Q: The target is a ParE-like toxin domain-containing protein from the PVC group: MKSRTRPSFWRAYDSLDPRTREAARRAYRLFADDPDHPSLRFKKLGGYEHLWSVRISEQYRAVGERSGEIVVWIWIGTHNDFDKLFG

The starting binder is a nanobody, numbered sequentially rather than by an antibody scheme: QLQLVESGGGLVQAGGSMRLSCAASGTPINQLFGWHRQAPGKQRELVAKIIFDSTYYDDSVKGRFTISRDNTKNTVYLQMNSLKVEDTAVYYCAAYALNGNKTAYWGQGTQVTVSS

This is the structural model for those sequences.
Amino acid sequence: MKSRTRPSFWRAYDSLDPRTREAARRAYRLFADDPDHPSLRFKKLGGYEHLWSVRISEQYRAVGERSGEIVVWIWIGTHNDFDKLFG
Amino acid sequence: QLQLVESGGGLVQAGGSMRLSCAASGTPINQLFGWHRQAPGKQRELVAKIIFDSTYYDDSVKGRFTISRDNTKNTVYLQMNSLKVEDTAVYYCAAYALNGNKTAYWGQGTQVTVSS
């Protein structure tokens, strides 16, 4: 599984505190090694054709557009914002 | 500042088609857009969402409605086919910023009336 990013992801990422940015980097390394790792909860979002999410931490999620073996990460933020934007 | 202007509503017979437009001004290209509707006496409900090429549809409109986006015109569309009387509502365009801004921006709405 190969990861790429859009500028929108980095704008959201840059607004995170350092602890959360470190959690995001750990999740990214884990995803690159094993996208099926249970802690990531990598899953397709119901009702969307191409959106998938991962768990960064208890309170944070990231969303990407998947095409085959490539995911383009578009957003990262709180679980509450995730529910508002994508739920 | 972001502004959304809906157009294309009106009266249509059941089984007919209609296309709504939502022109966005001042909007970053990568925002999440949606169409919502509110029928008389009911709560506003989500109809469809789009971000880039990813789309979502409520089950009640899946297969009949199509959301799309023209980035060159900064405009979002809702193509509505096989319209039913139950689709009668005020349709609202909404936009949400993906960069941490939590404010939803709403248009003023456009009336769609489907007659039997």
């Amino acid at each position: 599984m190969k990861s790429r990013t859009r500028p929108s992801f980095w704008r959201a990422y840059d607004s995170l505190d350092p602890r959360t940015r470190e959690a995001a980097r750990r999740a990214y390394r884990l995803f690159a090694d094993d996208p099926d790792h249970p802690s990531l909860r990598f899953k397709k979002l119901g009702g969307y054709e191409h959106l998938w999410s991962v768990r960064i931490s208890e309170q944070y999620r990231a969303v990407g557009e998947r095409s085959g073996e490539i995911v383009v990460w578009i957003w990262i933020g709180t679980h509450n914002d995730f529910d508002k934007l994508f739920g | 500042q972001l502004q959304l202007v809906e157009s294309g509503g009106g009266l249509v017979q059941a089984g007919g088609s209609m296309r709504l437009s939502c022109a966005a001004s001042g909007t970053p290209i990568n925002q999440l857009f949606g169409w919502h509707r509110q029928a008389p006496g009911k709560q506003r409900e989500l109809v469809a969402k789009i971000i880039f090429d990813s789309t979502y549809y409520d089950d009640s409109v899946k297969g009949r409605f199509t959301i799309s986006r023209d980035n060159t015109k900064n405009t979002v569309y809702l193509q509505m086919n096989s319209l039913k009387v139950e689709d009668t509502a005020v349709y609202y365009c909404a936009a949400y910023a993906l960069n941490g801004n939590k404010t939803a921006y709403w248009g003023q709405g456009t009336q769609v009336t489907v007659s039997s």

A: All structures and binding outcomes here are computed predictions, not measurements.

Q: The first mutant changes binder Tyr56 to Lys and Tyr96 to Arg. Tyr56, in CDR2, rests on target Gly47 and Tyr48; Tyr96, in CDR3, on target Leu85. True or false: predicted binding weakens.

A: False; it tightens, and this mutant becomes the parent for further changes. Both positions keep their contacts, Arg96 adds target Lys84, and binder Lys49 gains a hydrogen bond to the target's Gly87 backbone. Either change could be responsible.

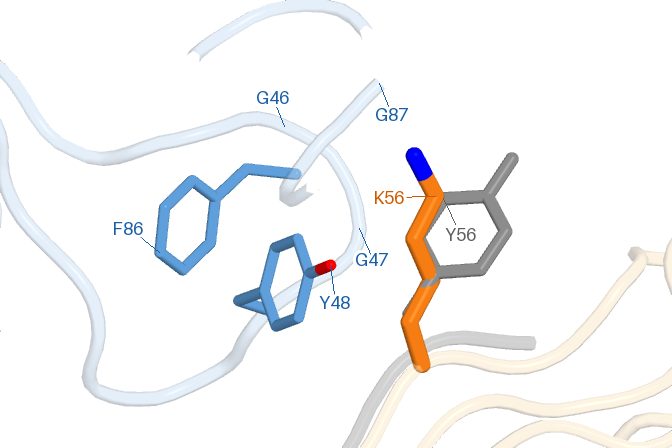
Tyr56 to Lys near target Gly47 and Tyr48, with the old side chain gray, the new one orange and target residues blue. Only one of the repeated predictions is pictured each time, with dashes for its possible hydrogen bonds; the text follows the consensus of the predictions, so the two can differ.

Q: Next, Phe52 to Pro and Asp53 to Lys, in CDR2. Phe52 contacts target Arg6, Glu65 and Ile74, while Asp53 sits near that same glutamate. Determine whether predicted binding rises.

A: No, it falls sharply, and the parent stays. No reliable pose emerges. Proline may distort the loop besides removing the ring, but its effect is inseparable from the lysine's.

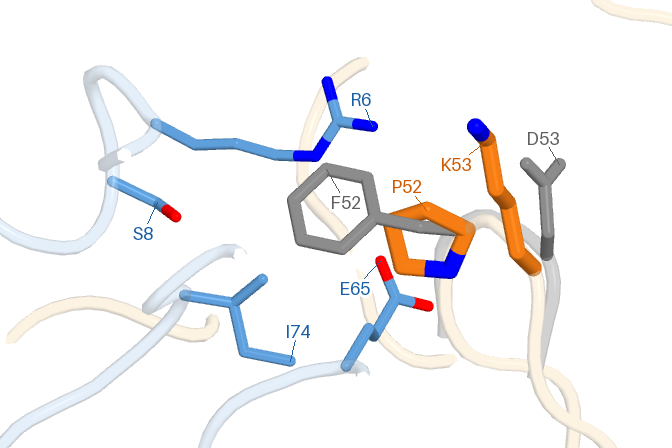
Phe52 to Pro and Asp53 to Lys, with target Arg6, Glu65 and Ile74.

Q: Asp53 to Ala alone removes that acid beside target Glu65. Should we expect a downgrade?

A: No, an upgrade, which is kept. Ala53's backbone and binder Ser54 form hydrogen bonds with target Glu65, and binder Asn99 forms one with target Arg11. Removing the repulsion probably lets the loop settle against the glutamate.

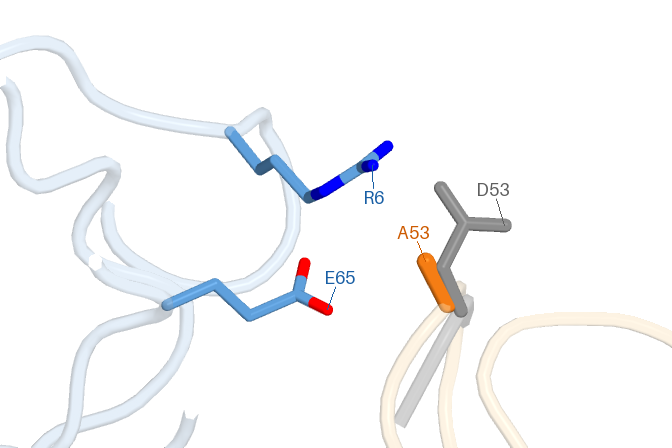
Asp53 to Ala, with target Arg6 and Glu65.

Q: Now binder Ile51 to Leu and Leu98 to Val. Ile51 grazes target Leu51, Glu65 and Ile74. Leu98, in CDR3, lies against target Trp75 and Leu85, its backbone hydrogen-bonded to the tryptophan. Is this mutant predicted to bind more tightly?

A: No, far less tightly, so it is dropped. Without a dependable pose, contacts cannot explain why such conservative changes cost so much.

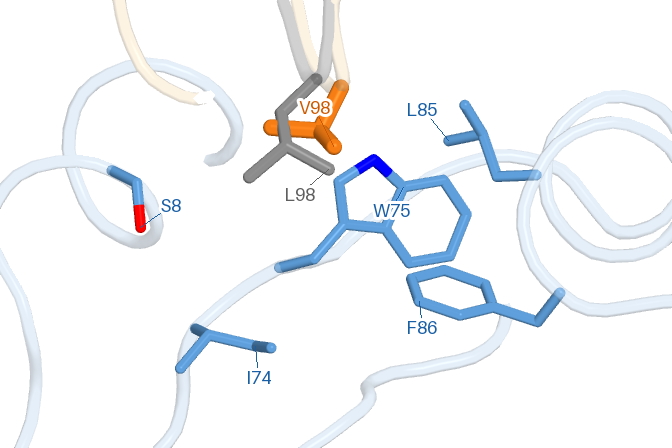
Leu98 to Val, with target Trp75, Leu85 and Phe86.

Q: Take Leu32 to Val in CDR1 and Ala97 to Ser in CDR3. Leu32 touches target Leu85 and Phe86; Ala97 just brushes that leucine. True or false: modelled binding weakens.

A: False; it strengthens, and both changes carry forward. Val32 keeps only target Leu85, which Ser97 still brushes. Binder Lys49 gains a hydrogen bond to the target's Lys84 backbone, while binder Ser54 loses its backbone bond to target Glu65. These exchanges do not clearly explain the gain.

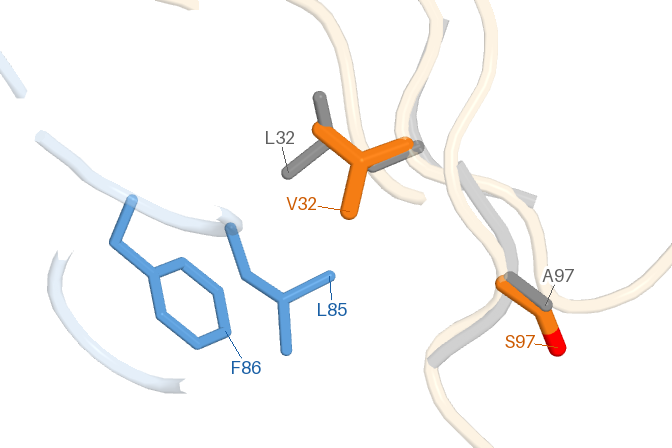
Leu32 to Val and Ala97 to Ser, with target Leu85 and Phe86.

Q: Consider Phe52 to Asp and Asn99 to Trp. Phe52 meets target Arg6, Glu65 and Ile74; Asn99, in CDR3, hydrogen-bonds to the target's Arg11 and Ser8 backbone. Determine whether computed affinity rises.

A: No, it drops steeply, and the parent stands. Asp52 forms a salt bridge with target Arg6 but loses Ile74 and puts a like charge beside Glu65. Trp99 touches target Ser8 and Arg11 without hydrogen bonds. The bridge apparently cannot repay these costs.

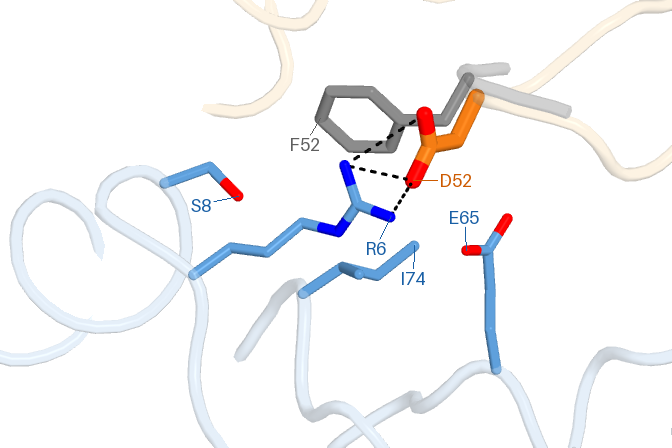
Phe52 to Asp, with target Arg6, Glu65 and Ile74.

Q: What about Arg96 to Trp and Asn99 to Thr? Arg96 lies along target Lys84 and Leu85, and Asn99 bonds to target Ser8 and Arg11. Is this a predicted downgrade?

A: Yes, a large one, and it is discarded. Trp96 scarcely reaches target Leu85, and Thr99 touches target Ser8, Arg11 and Ala12 without hydrogen bonds. Binder Lys49 loses its bonds to target Lys84 and Gly87, suggesting a poorer fit around the target's C-terminus.

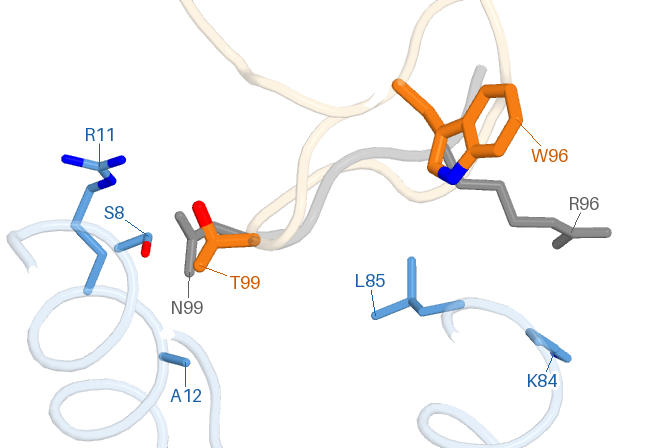
Arg96 to Trp and Asn99 to Thr, with target Ser8, Arg11, Lys84 and Leu85.

Q: Phe52 to Ile alone replaces the ring against target Arg6, Glu65 and Ile74. Is tighter binding predicted?

A: No, weaker, so Phe52 stays. Ile52 keeps target Arg6 and Ile74 but loses Glu65. A broad, flat ring probably covers this patch better than a branched chain.

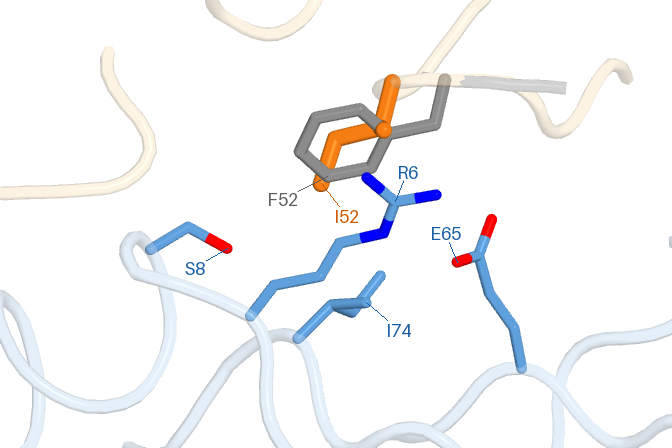
Phe52 to Ile, with target Arg6, Glu65 and Ile74.

Q: Leu98 to His alters a residue nestled against target Trp75, Leu85 and Phe86. True or false: expected binding is weaker than the parent's.

A: True, and leucine stays. His98 retains the backbone bond and touches target Leu85, but no longer rests on either aromatic residue. A polar ring seems ill suited to this hydrophobic patch.

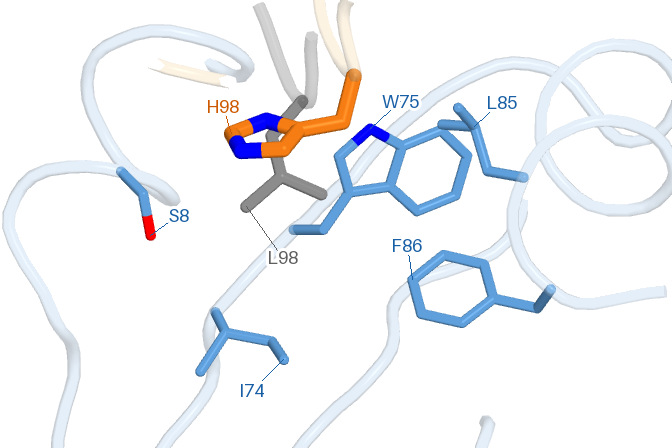
Leu98 to His, with target Trp75, Leu85 and Phe86.

Q: Next come Asn30 to Asp in CDR1 and Asn101 to Ala in CDR3. Asn30 touches target Ser8; Asn101 has no consistent partner. Determine whether predicted binding rises.

A: Yes, it rises, giving a new parent. Asp30 adds a salt bridge with target Arg11, Ala101 settles against target Asp81 and Leu85, and binder Lys102 forms a salt bridge with that aspartate. Both charge pairing and closer packing may contribute.

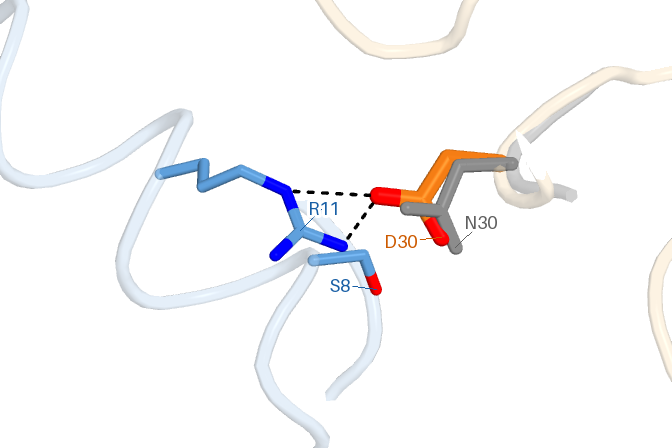
Asn30 to Asp, with target Ser8 and Arg11.

Q: Now binder Ile51 to Phe and Leu98 to Trp. Ile51 skims target Leu51, Glu65, Ile74 and Phe86; Leu98 sits on target Trp75 and Leu85. Should we expect a downgrade?

A: Yes, a severe one, so neither is kept. Phe51 contacts target Ile74 and Phe86, while Trp98 holds target Trp75 but loses Leu85. Binder Lys102's salt bridge also breaks. The added bulk may displace CDR3.

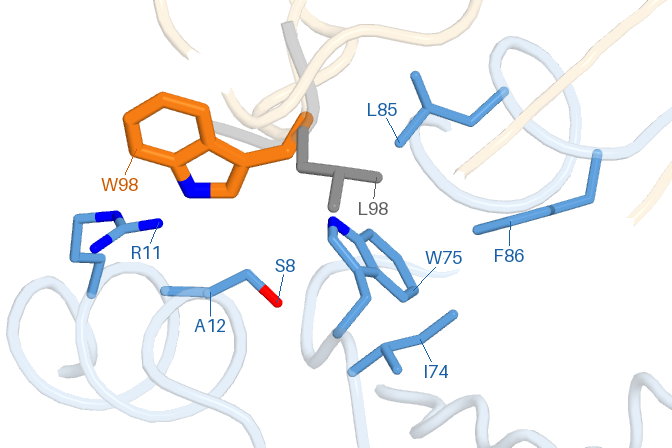
Leu98 to Trp, with target Trp75, Leu85 and Phe86.

Q: Binder Asn99 now touches target Arg11 and hydrogen-bonds to the target's Ala12 backbone. Does Asn99 to Leu tighten modelled binding?

A: No, it is about as tight, and the parent remains. Leu99 touches both residues without the hydrogen bond, so that bond looks dispensable, perhaps offset by nonpolar contact.

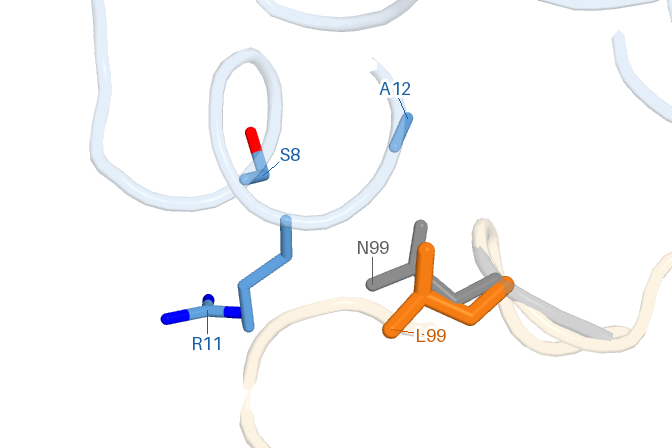
Asn99 to Leu, with target Arg11 and Ala12.

Q: Leu98 to Ile reshapes the side chain on target Trp75 and Leu85. True or false: predicted binding loosens.

A: True, so the change is dropped. Ile98 keeps target Trp75 and the backbone bond, but trades target Leu85 for Ile74. With size unchanged, the branching position probably matters.

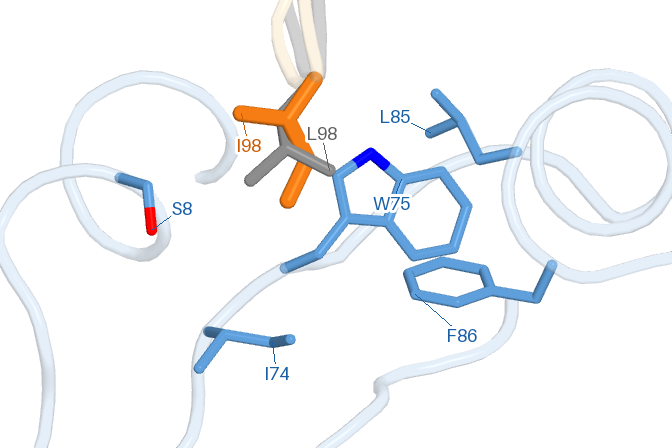
Leu98 to Ile, with target Ile74, Trp75 and Leu85.

Q: Consider Lys56 to Tyr, a reversion, with Lys102 to Gly in CDR3. Lys56 rests on target Gly47 and Tyr48; Lys102 pairs with target Asp81. Determine whether computed affinity rises.

A: No, it falls, and both lysines stay. Tyr56 makes the same contacts, while Gly102 loses the salt bridge and only grazes target Lys84. That loss may matter, though the reversion could contribute too.

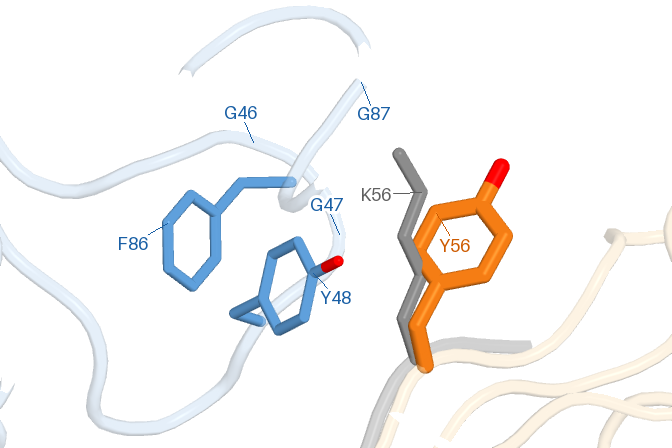
Lys56 to Tyr, with target Gly47 and Tyr48.

Q: Take Arg96 to Thr and Ala101 to Arg. Arg96 contacts target Lys84 and Leu85; Ala101 contacts target Asp81 and Leu85. Does this count as a predicted downgrade?

A: Yes, and the parent is unchanged. Thr96 keeps only target Leu85, Arg101 finds no lasting contact, and binder Lys102 loses its salt bridge. Threonine may be too short for its site, or arginine too large for the other.

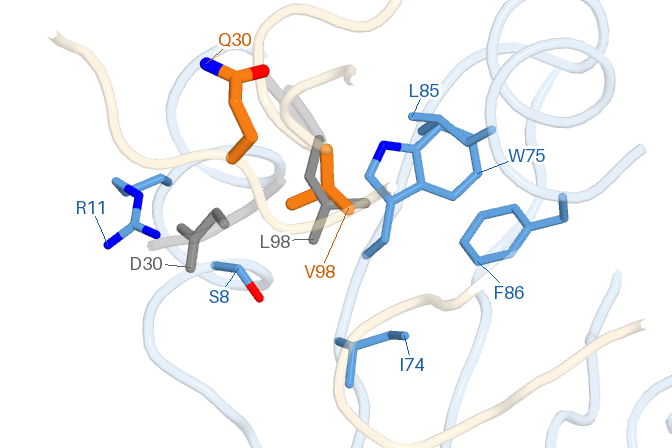
Leu98 to Val and Asp30 to Gln belong to a separate mutant, shown with target Ser8, Arg11, Trp75 and Leu85.

Q: And Asp30 to Gln with Leu98 to Val, on the same parent? Asp30 touches target Ser8 and pairs with Arg11; Leu98 lies on target Trp75 and Leu85. Is tighter binding predicted?

A: No, weaker, and neither change is kept. Gln30 has no stable contact. Val98 keeps the backbone bond and target Leu85 but stops resting against Trp75. Both the lost charge and the shorter side chain may hurt.

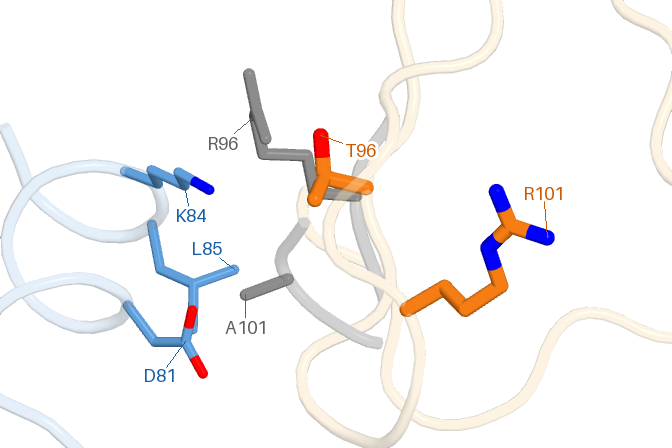
The separate Arg96 to Thr and Ala101 to Arg mutant, with target Asp81, Lys84 and Leu85.

Q: Now Gln31 to Tyr in CDR1 and Lys102 to Asp. Gln31 has no regular target contact; Lys102 pairs with target Asp81. True or false: predicted binding weakens.

A: False; it tightens, and both changes are kept. Asp102 forms a salt bridge with target Lys84 despite lying near Asp81, while Tyr31 still lacks a steady partner. Binder Leu98 regains target Phe86, and the backbones of binder Ala53 and Ser54 bond to target Glu65. Switching charge partners may seat the loops better, but a role for Tyr31 cannot be excluded.

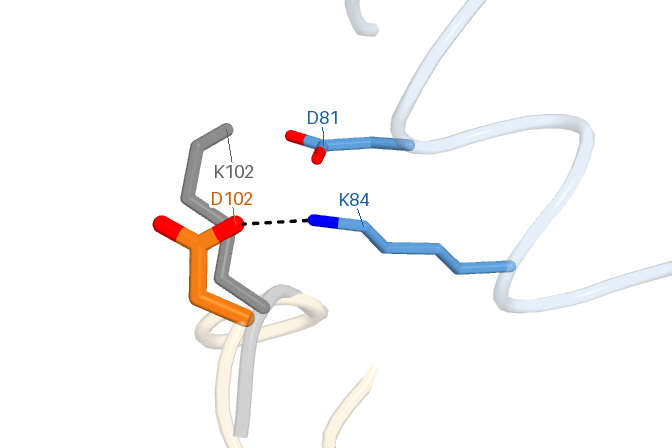
Lys102 to Asp, with target Asp81 and Lys84.

Q: Which design is best overall?

A: That latest mutant, predicted to bind far better than the starting nanobody: QLQLVESGGGLVQAGGSMRLSCAASGTPIDYVFGWHRQAPGKQRELVAKIIFASTKYDDSVKGRFTISRDNTKNTVYLQMNSLKVEDTAVYYCAARSLNGADTAYWGQGTQVTVSS

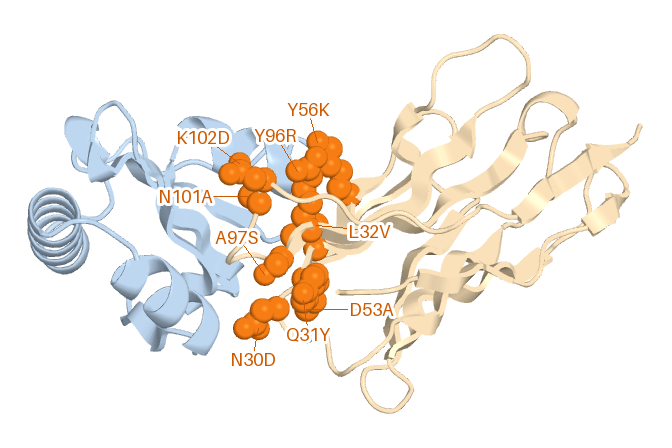
The final complex, with the target pale blue, the binder pale orange and side chains that differ from the start as orange spheres.

Q: What does this target want from a binder?

A: The predictions favor two closely fitted hydrophobic anchors: Phe52 against target Arg6, Glu65 and Ile74, and Leu98 against target Trp75, Leu85 and Phe86. Every mutant replacing either fares worse, even with isoleucine alone.

They also favor a small, neutral Ala53, with Ser54 hydrogen-bonding to target Glu65, and binder Lys49 bonding to the target's C-terminal backbone. Paired changes support acids at binder positions 30 and 102, facing target Arg11 and Lys84, long basic side chains at 56 and 96, and compact ones at 32 and 101 beside target Leu85. Binder position 99 accepts asparagine or leucine.

The things to avoid appear to be acids beside target Glu65, reshaped anchors, and extra bulk around target Leu85.